# Reading a minibinder's interface with shikimate kinase

The target is shikimate kinase from Clostridia, or possibly one domain of it: MNHIVVIGFMGSGKTRVGKRLSSDLGLTFVDVDKVIVKKMNMSVKEILQKFGEPYYRALETMTVKALIEDKERKVISLGAGLPVQEQNEQYIKQLGTVVYLKGSAETLRKRLEGNSNPLLEGENQDEKIKKLLKQRDPIYHKFADIEVVTGVKPFEELIKEIEEQLP

The starting binder has 89 residues: MTEDQKILKEFLKIMLKLAEKFPDSEETRAMIELLKLQIETFALPKEEREEGLKKQLKIVEKNPDSPLVRQLYDAFKNAAQKLGLVKKN

Predicted structure:
Amino acid sequence: MNHIVVIGFMGSGKTRVGKRLSSDLGLTFVDVDKVIVKKMNMSVKEILQKFGEPYYRALETMTVKALIEDKERKVISLGAGLPVQEQNEQYIKQLGTVVYLKGSAETLRKRLEGNSNPLLEGENQDEKIKKLLKQRDPIYHKFADIEVVTGVKPFEELIKEIEEQLP
Amino acid sequence: MTEDQKILKEFLKIMLKLAEKFPDSEETRAMIELLKLQIETFALPKEEREEGLKKQLKIVEKNPDSPLVRQLYDAFKNAAQKLGLVKKN
């Protein structure tokens, strides 16, 4: 199926961009993490704490596999960690057109102020963001059919840039 | 059963229902068989649960090109060990 898939680091604006793309194109918006949370009636944190990361990763992969078979074209937001898992590569490639929302460490830091994220908790949040982004940027870039830089131009111009590149 | 073990069993039932809606394939059949064995673990005497895990591993070995089949096995083994359903390590 030729879905529109939005990926990026935490704070890149995947939900905001994804909802706007879905509205502009008349498509349903799906957030994979929210689908899992709703089906399990548990937060991501609760699932990780009670059952462990491998269990959450399996739920992510099953959800992506189900979306591949979904005949209704959608705008899909993938959690920041989902594309990082090597086992998902084959399934992500089958979803459709991948849009990578790339942000600088500074842009992401500003957007993540006041957010609680287990990977970024503790001292030296700035250094954790820089390190994690350095590890993940090449992975997101590998999947990207479209790459745009967030936090540099107005939101409306960012959306126009993405929509001009969509097939 | 502990409360967390009950919750895991219900999660496995939800996952099985999801898998049953997938298009038929060797991967899907393996996933369904695996999830059924995982649910059955809760009804097994403790001494039989390790043999149940061995049956699951055979399904994984017959499906080496399916990351999802291996993920389901690894996730169950990890969660079951964490929750005291099966032997740790």

Binder helices 1 and 4 lie across a mostly helical patch of the target, covering its F51, Y55 and M62. At the edges, binder D4 and E27 (helix 2) form salt bridges with target K50 and K65, respectively.

All structures and binding outcomes here are computed, not measured. Each candidate makes swaps in the reference, meaning the best binder so far, and is compared with it.

## Helix 1 and the central patch

What comes of M to R at position 15 with D to H at position 65?

The ranking hardly moves, and the start remains the reference. Arginine keeps methionine's contacts with target Y55 and M62, perhaps through its long carbon stem, but loses L59. The loop histidine only grazes target Q90.

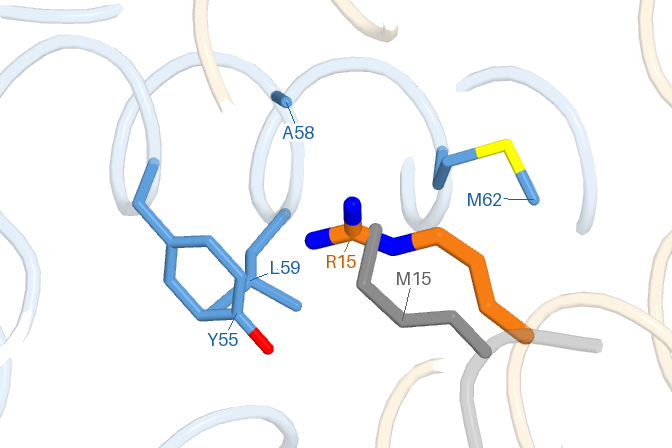
M to R at position 15, with the old side chain gray, the new one orange, and target Y55, A58, L59 and M62 blue. These views use one predicted model apiece and draw its polar contacts as dashes; a bond that most other predictions lack is treated as absent in the text.

How does M to L at position 15 fare with A to V at position 75?

This candidate ranks worse. Leucine no longer reaches target Y55, while valine keeps alanine's partners. Farther along helix 4, binder A79 and K82 lose contacts, suggesting that the branched valine may nudge the helix.

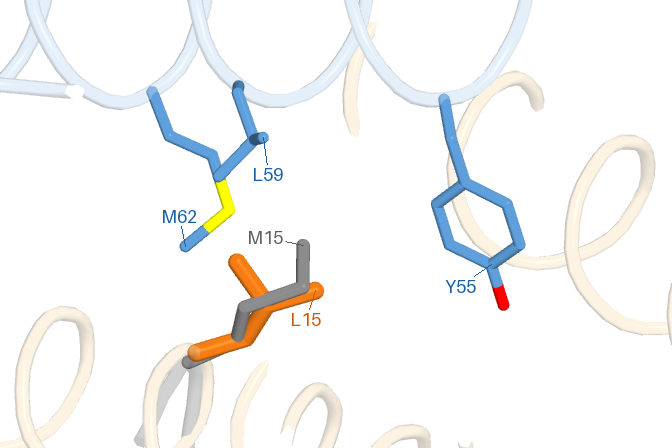
M to L at position 15, beside target Y55, L59 and M62.

What about F to H at position 11 with N to A at position 78?

The pair scores far above the start and becomes the reference. Histidine retains contact with target M40 and Y55, adds M42 and F51, and hydrogen-bonds to Y55 and the M40 backbone. Phenylalanine's ring cannot form those bonds, a plausible reason for the gain. Removing the marginal contacts of binder N78 may also contribute.

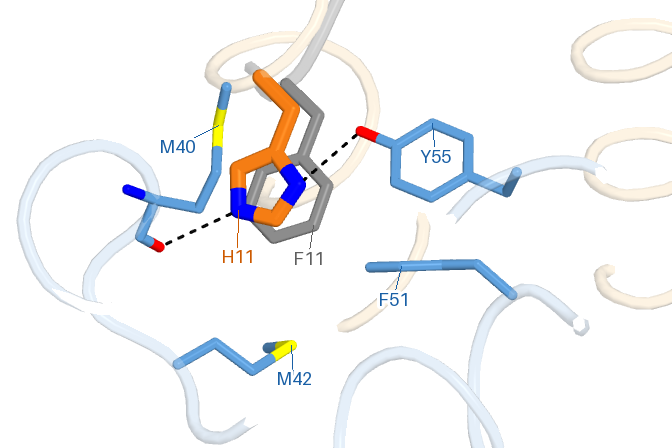
F to H at position 11, among target M40, M42, F51 and Y55.

## The faces of helices 1 and 4

Where does P to L at position 67 rank alongside A to L at position 75?

It falls far below the reference. Binder L67 keeps target Q87 but loses Q90, and binder L75 presses against target Y55. Binder Q71 loses its hydrogen bonds to target R57 and T61, possibly because extra bulk displaces helix 4.

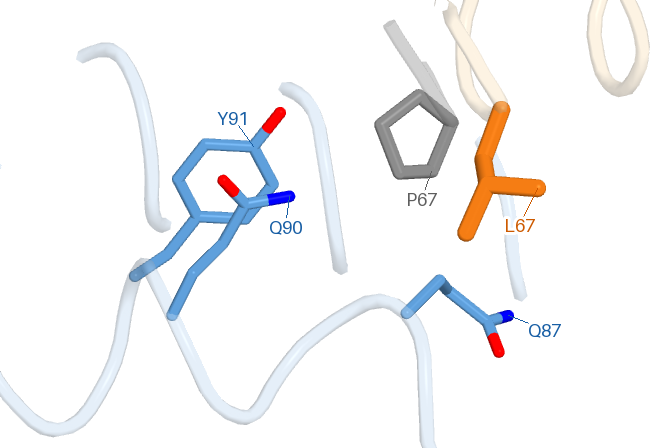
P to L at position 67, near target Q87, Q90 and Y91.

What follows from H to F at position 11 and E to S at position 27?

The modelled interaction gets much weaker. Phenylalanine still nestles against target M40, M42 and F51, but without hydrogen bonds. Short, neutral serine gives up the salt bridge to target K65 and the hydrogen bond to Y91. Either swap could be responsible.

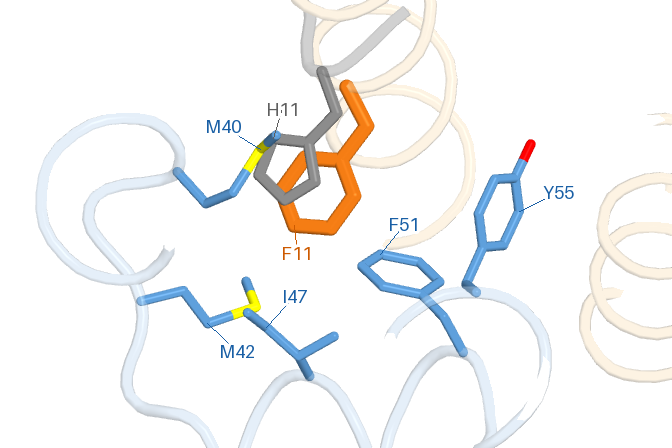
H to F at position 11, with target M40, M42, I47, F51 and Y55.

How do H to W at position 11 and A to F at position 75 compare?

They rank far worse. Tryptophan touches target M40, Y55 and L59 but lacks histidine's hydrogen bonds. Phenylalanine meets target P54, Y55 and A58, which alanine only brushed, so it may crowd a tight space.

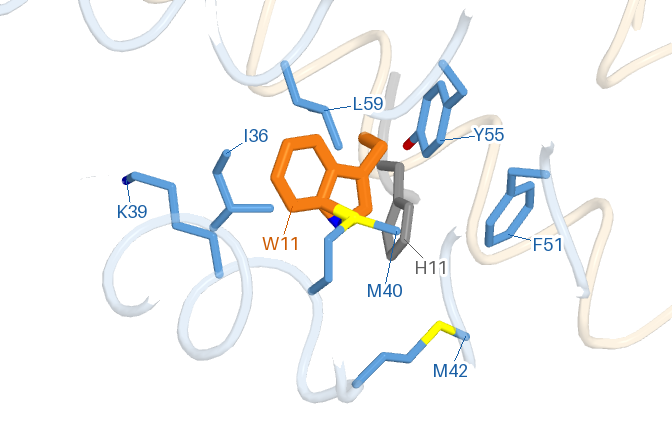
H to W at position 11, amid target residues including M40, Y55 and L59.

And D to G at position 4 with A to K at position 75?

These swaps are expected to hurt greatly. No reliable bound arrangement emerges, so any explanation is tentative. Glycine cannot bridge to target K50, and lysine would put a long, charged chain beside target P54 and Y55.

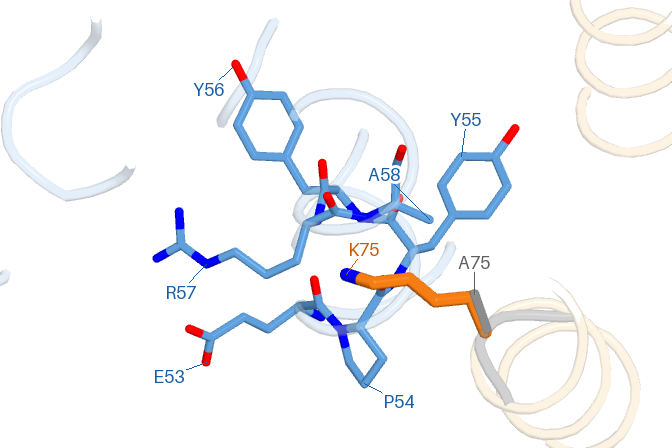
A to K at position 75, overlaid on the reference pose near target P54, Y55 and A58.

What happens with H to F at position 11 and Q to M at position 71?

The candidate scores below the reference. Methionine stays near target R57 and T61 but cannot reproduce glutamine's hydrogen bonds, and histidine's bonds vanish too. Nonpolar contact seems an incomplete substitute.

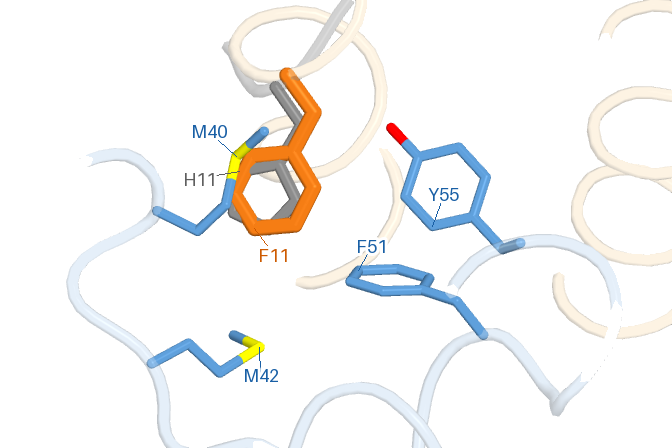
H to F at position 11, facing target M40, M42, F51 and Y55.

How does I to F at position 7 work out with H to I at position 11?

It ranks far worse. Binder F7 keeps target M42 but loses F51. Isoleucine at position 11 touches target M40, F51 and Y55 without hydrogen bonding, again suggesting that this pocket favors a polar ring.

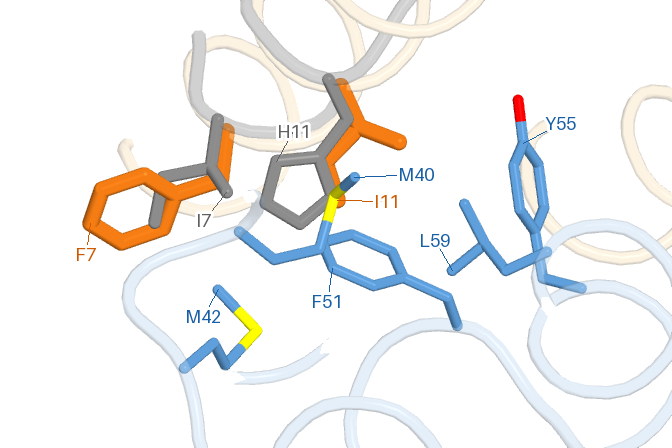
H to I at position 11 and I to F at position 7, with target M40, M42, F51, Y55 and L59.

What is the effect of D to F at position 4 plus A to L at position 79?

The modelled interaction weakens. Phenylalanine adds target F51 and leucine adds target Y55, but the salt bridge to K50 disappears. Lost charge pairing or crowding under helix 4 may outweigh the new contacts.

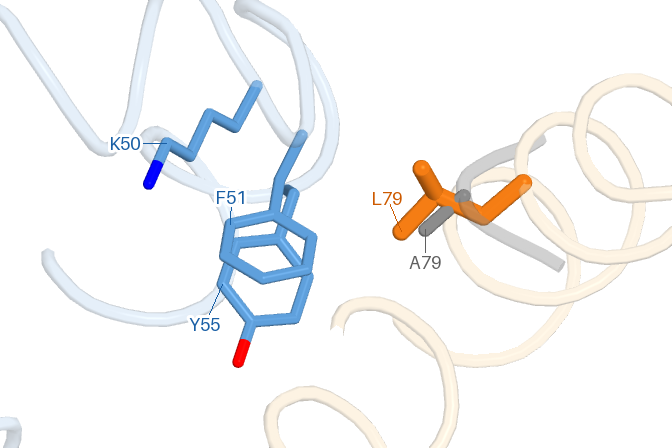
A to L at position 79, beside target K50, F51 and Y55.

## Helix 2 and the surrounding contacts

Where do L to Y at position 35 and F to V at position 42 land?

They rank better and are carried into a new reference. Tyrosine reaches from helix 2 to target M62, where leucine made no lasting contact, although binder M31 loses that partner and binder E27 its bond to target Y91. The longer reach may help, but binder V42, off the interface, could act through the fold.

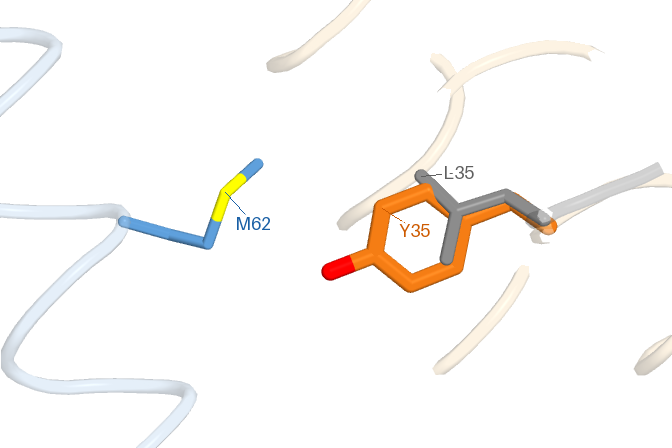
L to Y at position 35, next to target M62.

What do I to V at position 7 and K to L at position 82 do?

The candidate is about level with the reference, which stays. Valine loses target M42, and leucine loses target K50 and G52. Both still touch target F51, which may be the more important partner.

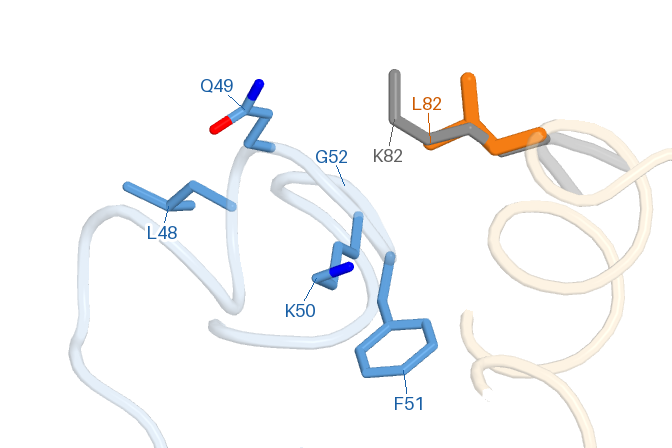
K to L at position 82, near target K50, F51 and G52.

How about L to I at position 68 with A to F at position 75?

This scores far below the reference, and its placement is too uncertain for contacts to explain why. Isoleucine's branching might fit poorly against target M62 and K65, while phenylalanine again enlarges position 75.

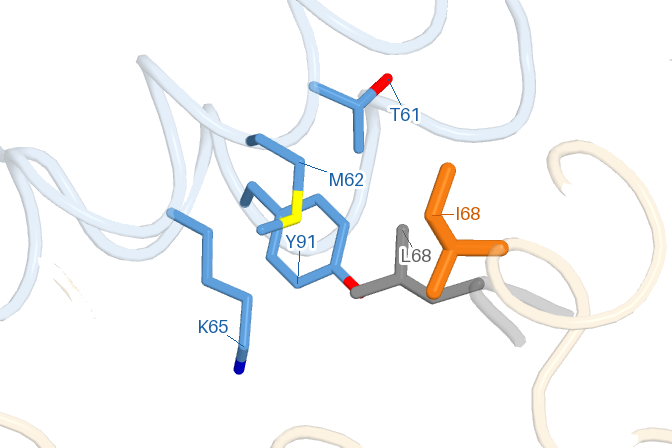
L to I at position 68, overlaid on the reference pose by target T61, M62, K65 and Y91.

What results from I to D at position 14 and K to D at position 82?

The swaps are expected to hurt. Binder D14 abandons target K39 and M40, and binder D82 only skims target K50, F51 and G52. Neither forms a salt bridge with the nearby lysines, so longer carbon chains seem more useful than negative charge here.

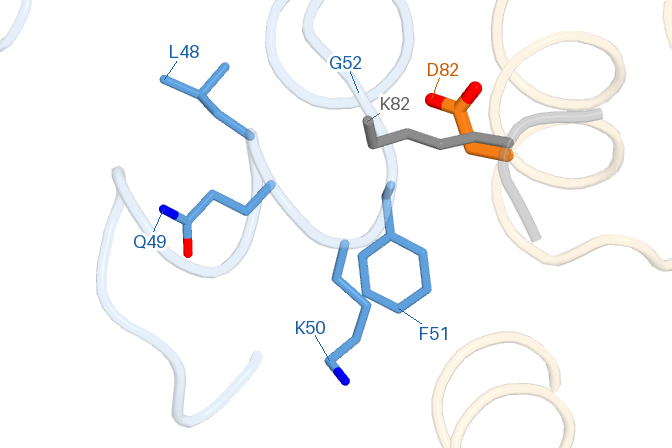
K to D at position 82, beside target K50, F51 and G52.

How does H to F at position 11 rank with Y to L at position 35?

It ranks worse. Phenylalanine adds target I47 but forfeits the hydrogen bonds, and leucine scarcely reaches target M62. Binder A78 and V42 remain, so they alone do not account for the earlier gains.

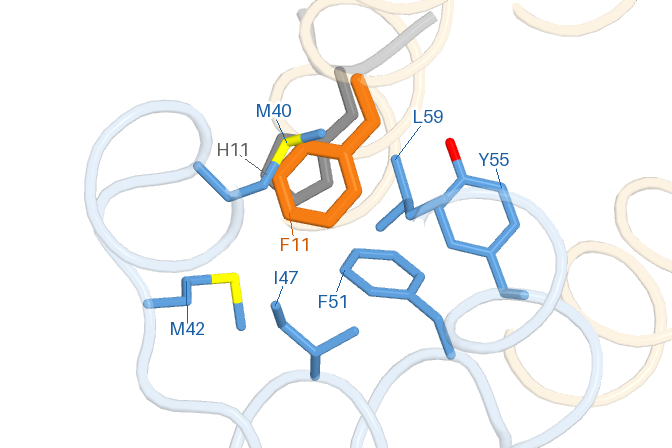
H to F at position 11, surrounded by target M40, M42, I47, F51, Y55 and L59.

## The two ends of the interface

What comes of E to Y at position 27 with A to F at position 79?

The modelled interaction becomes far weaker, and the binder shifts. Tyrosine trades the salt bridge with target K65 for contact with T61 and Q87. Phenylalanine keeps alanine's partners, but binder D4 loses its bridge to target K50. Losing both charged anchors may contribute.

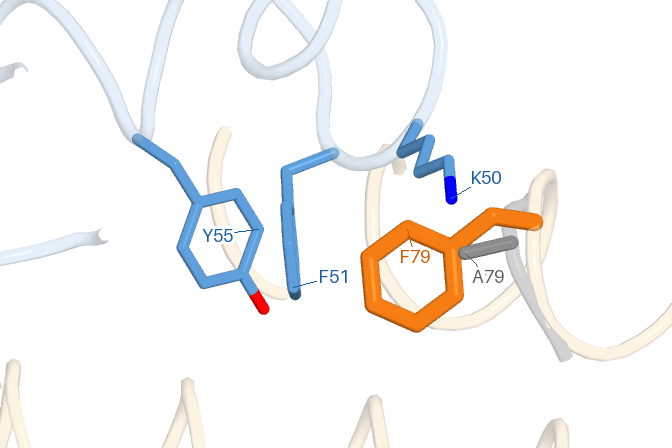
A to F at position 79 near target K50, F51 and Y55, with the old binder overlaid on the new pose.

And F to M at position 22 with L to E at position 57?

The ranking is essentially unchanged, so the reference stands. Methionine covers target M62, K65 and A66 just as phenylalanine does, suggesting that this loop needs no ring. Binder position 57, in helix 3, stays off the interface.

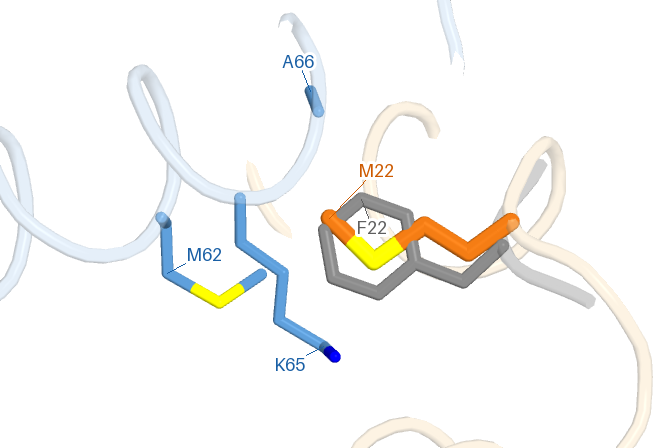
F to M at position 22, against target M62, K65 and A66.

Where does P to R at position 23 stand with A to F at position 79?

It scores far below the reference. Arginine's backbone hydrogen-bonds to target E69, while phenylalanine exchanges target Y55 for K50. Binder H11 loses its bond to target M40, hinting that bulk at position 79 disturbs the neighboring pocket.

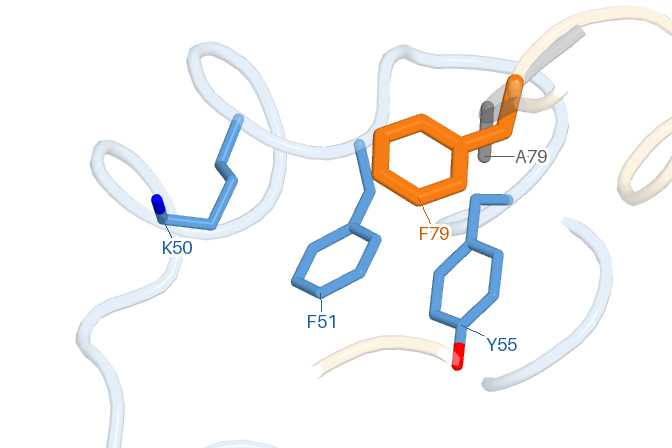
A to F at position 79, with target K50, F51 and Y55.

## The whole interface

The best design overall is: MTEDQKILKEHLKIMLKLAEKFPDSEETRAMIELYKLQIETVALPKEEREEGLKKQLKIVEKNPDSPLVRQLYDAFKAAAQKLGLVKKN

It carries H11, Y35, V42 and A78, ranks far better than the start, and has a confidently predicted interface.

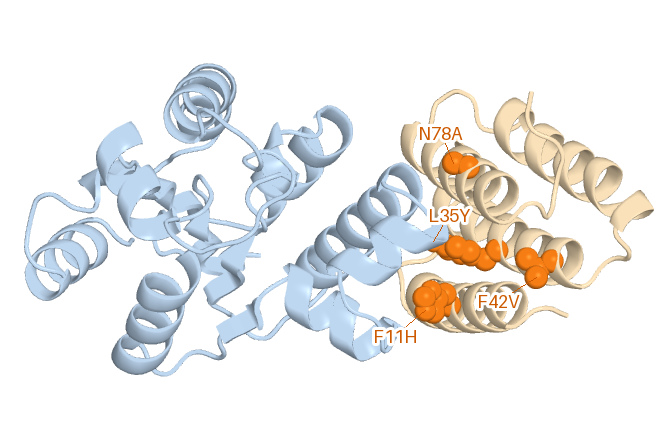
The final complex, with the target pale blue, the binder pale orange, and side chains that differ from the start as orange spheres.

Because swaps come in pairs, preferences at single positions are inferences. The predictions favor histidine at binder position 11, bonding to target M40 and Y55, and glutamine at 71, bonding to target R57 and T61. They favor nonpolar cover for target F51 from binder I7, L8 and L83, and for target M62 from binder L18, F22, L68 and the ring of Y35. Acidic residues at binder positions 4 and 27 suit the flanking target lysines.

The predictions disfavor enlarging binder A75 or A79, placing aspartate at both 14 and 82, and trading the bonds of H11, Q71 or the acidic anchors for hydrophobic bulk.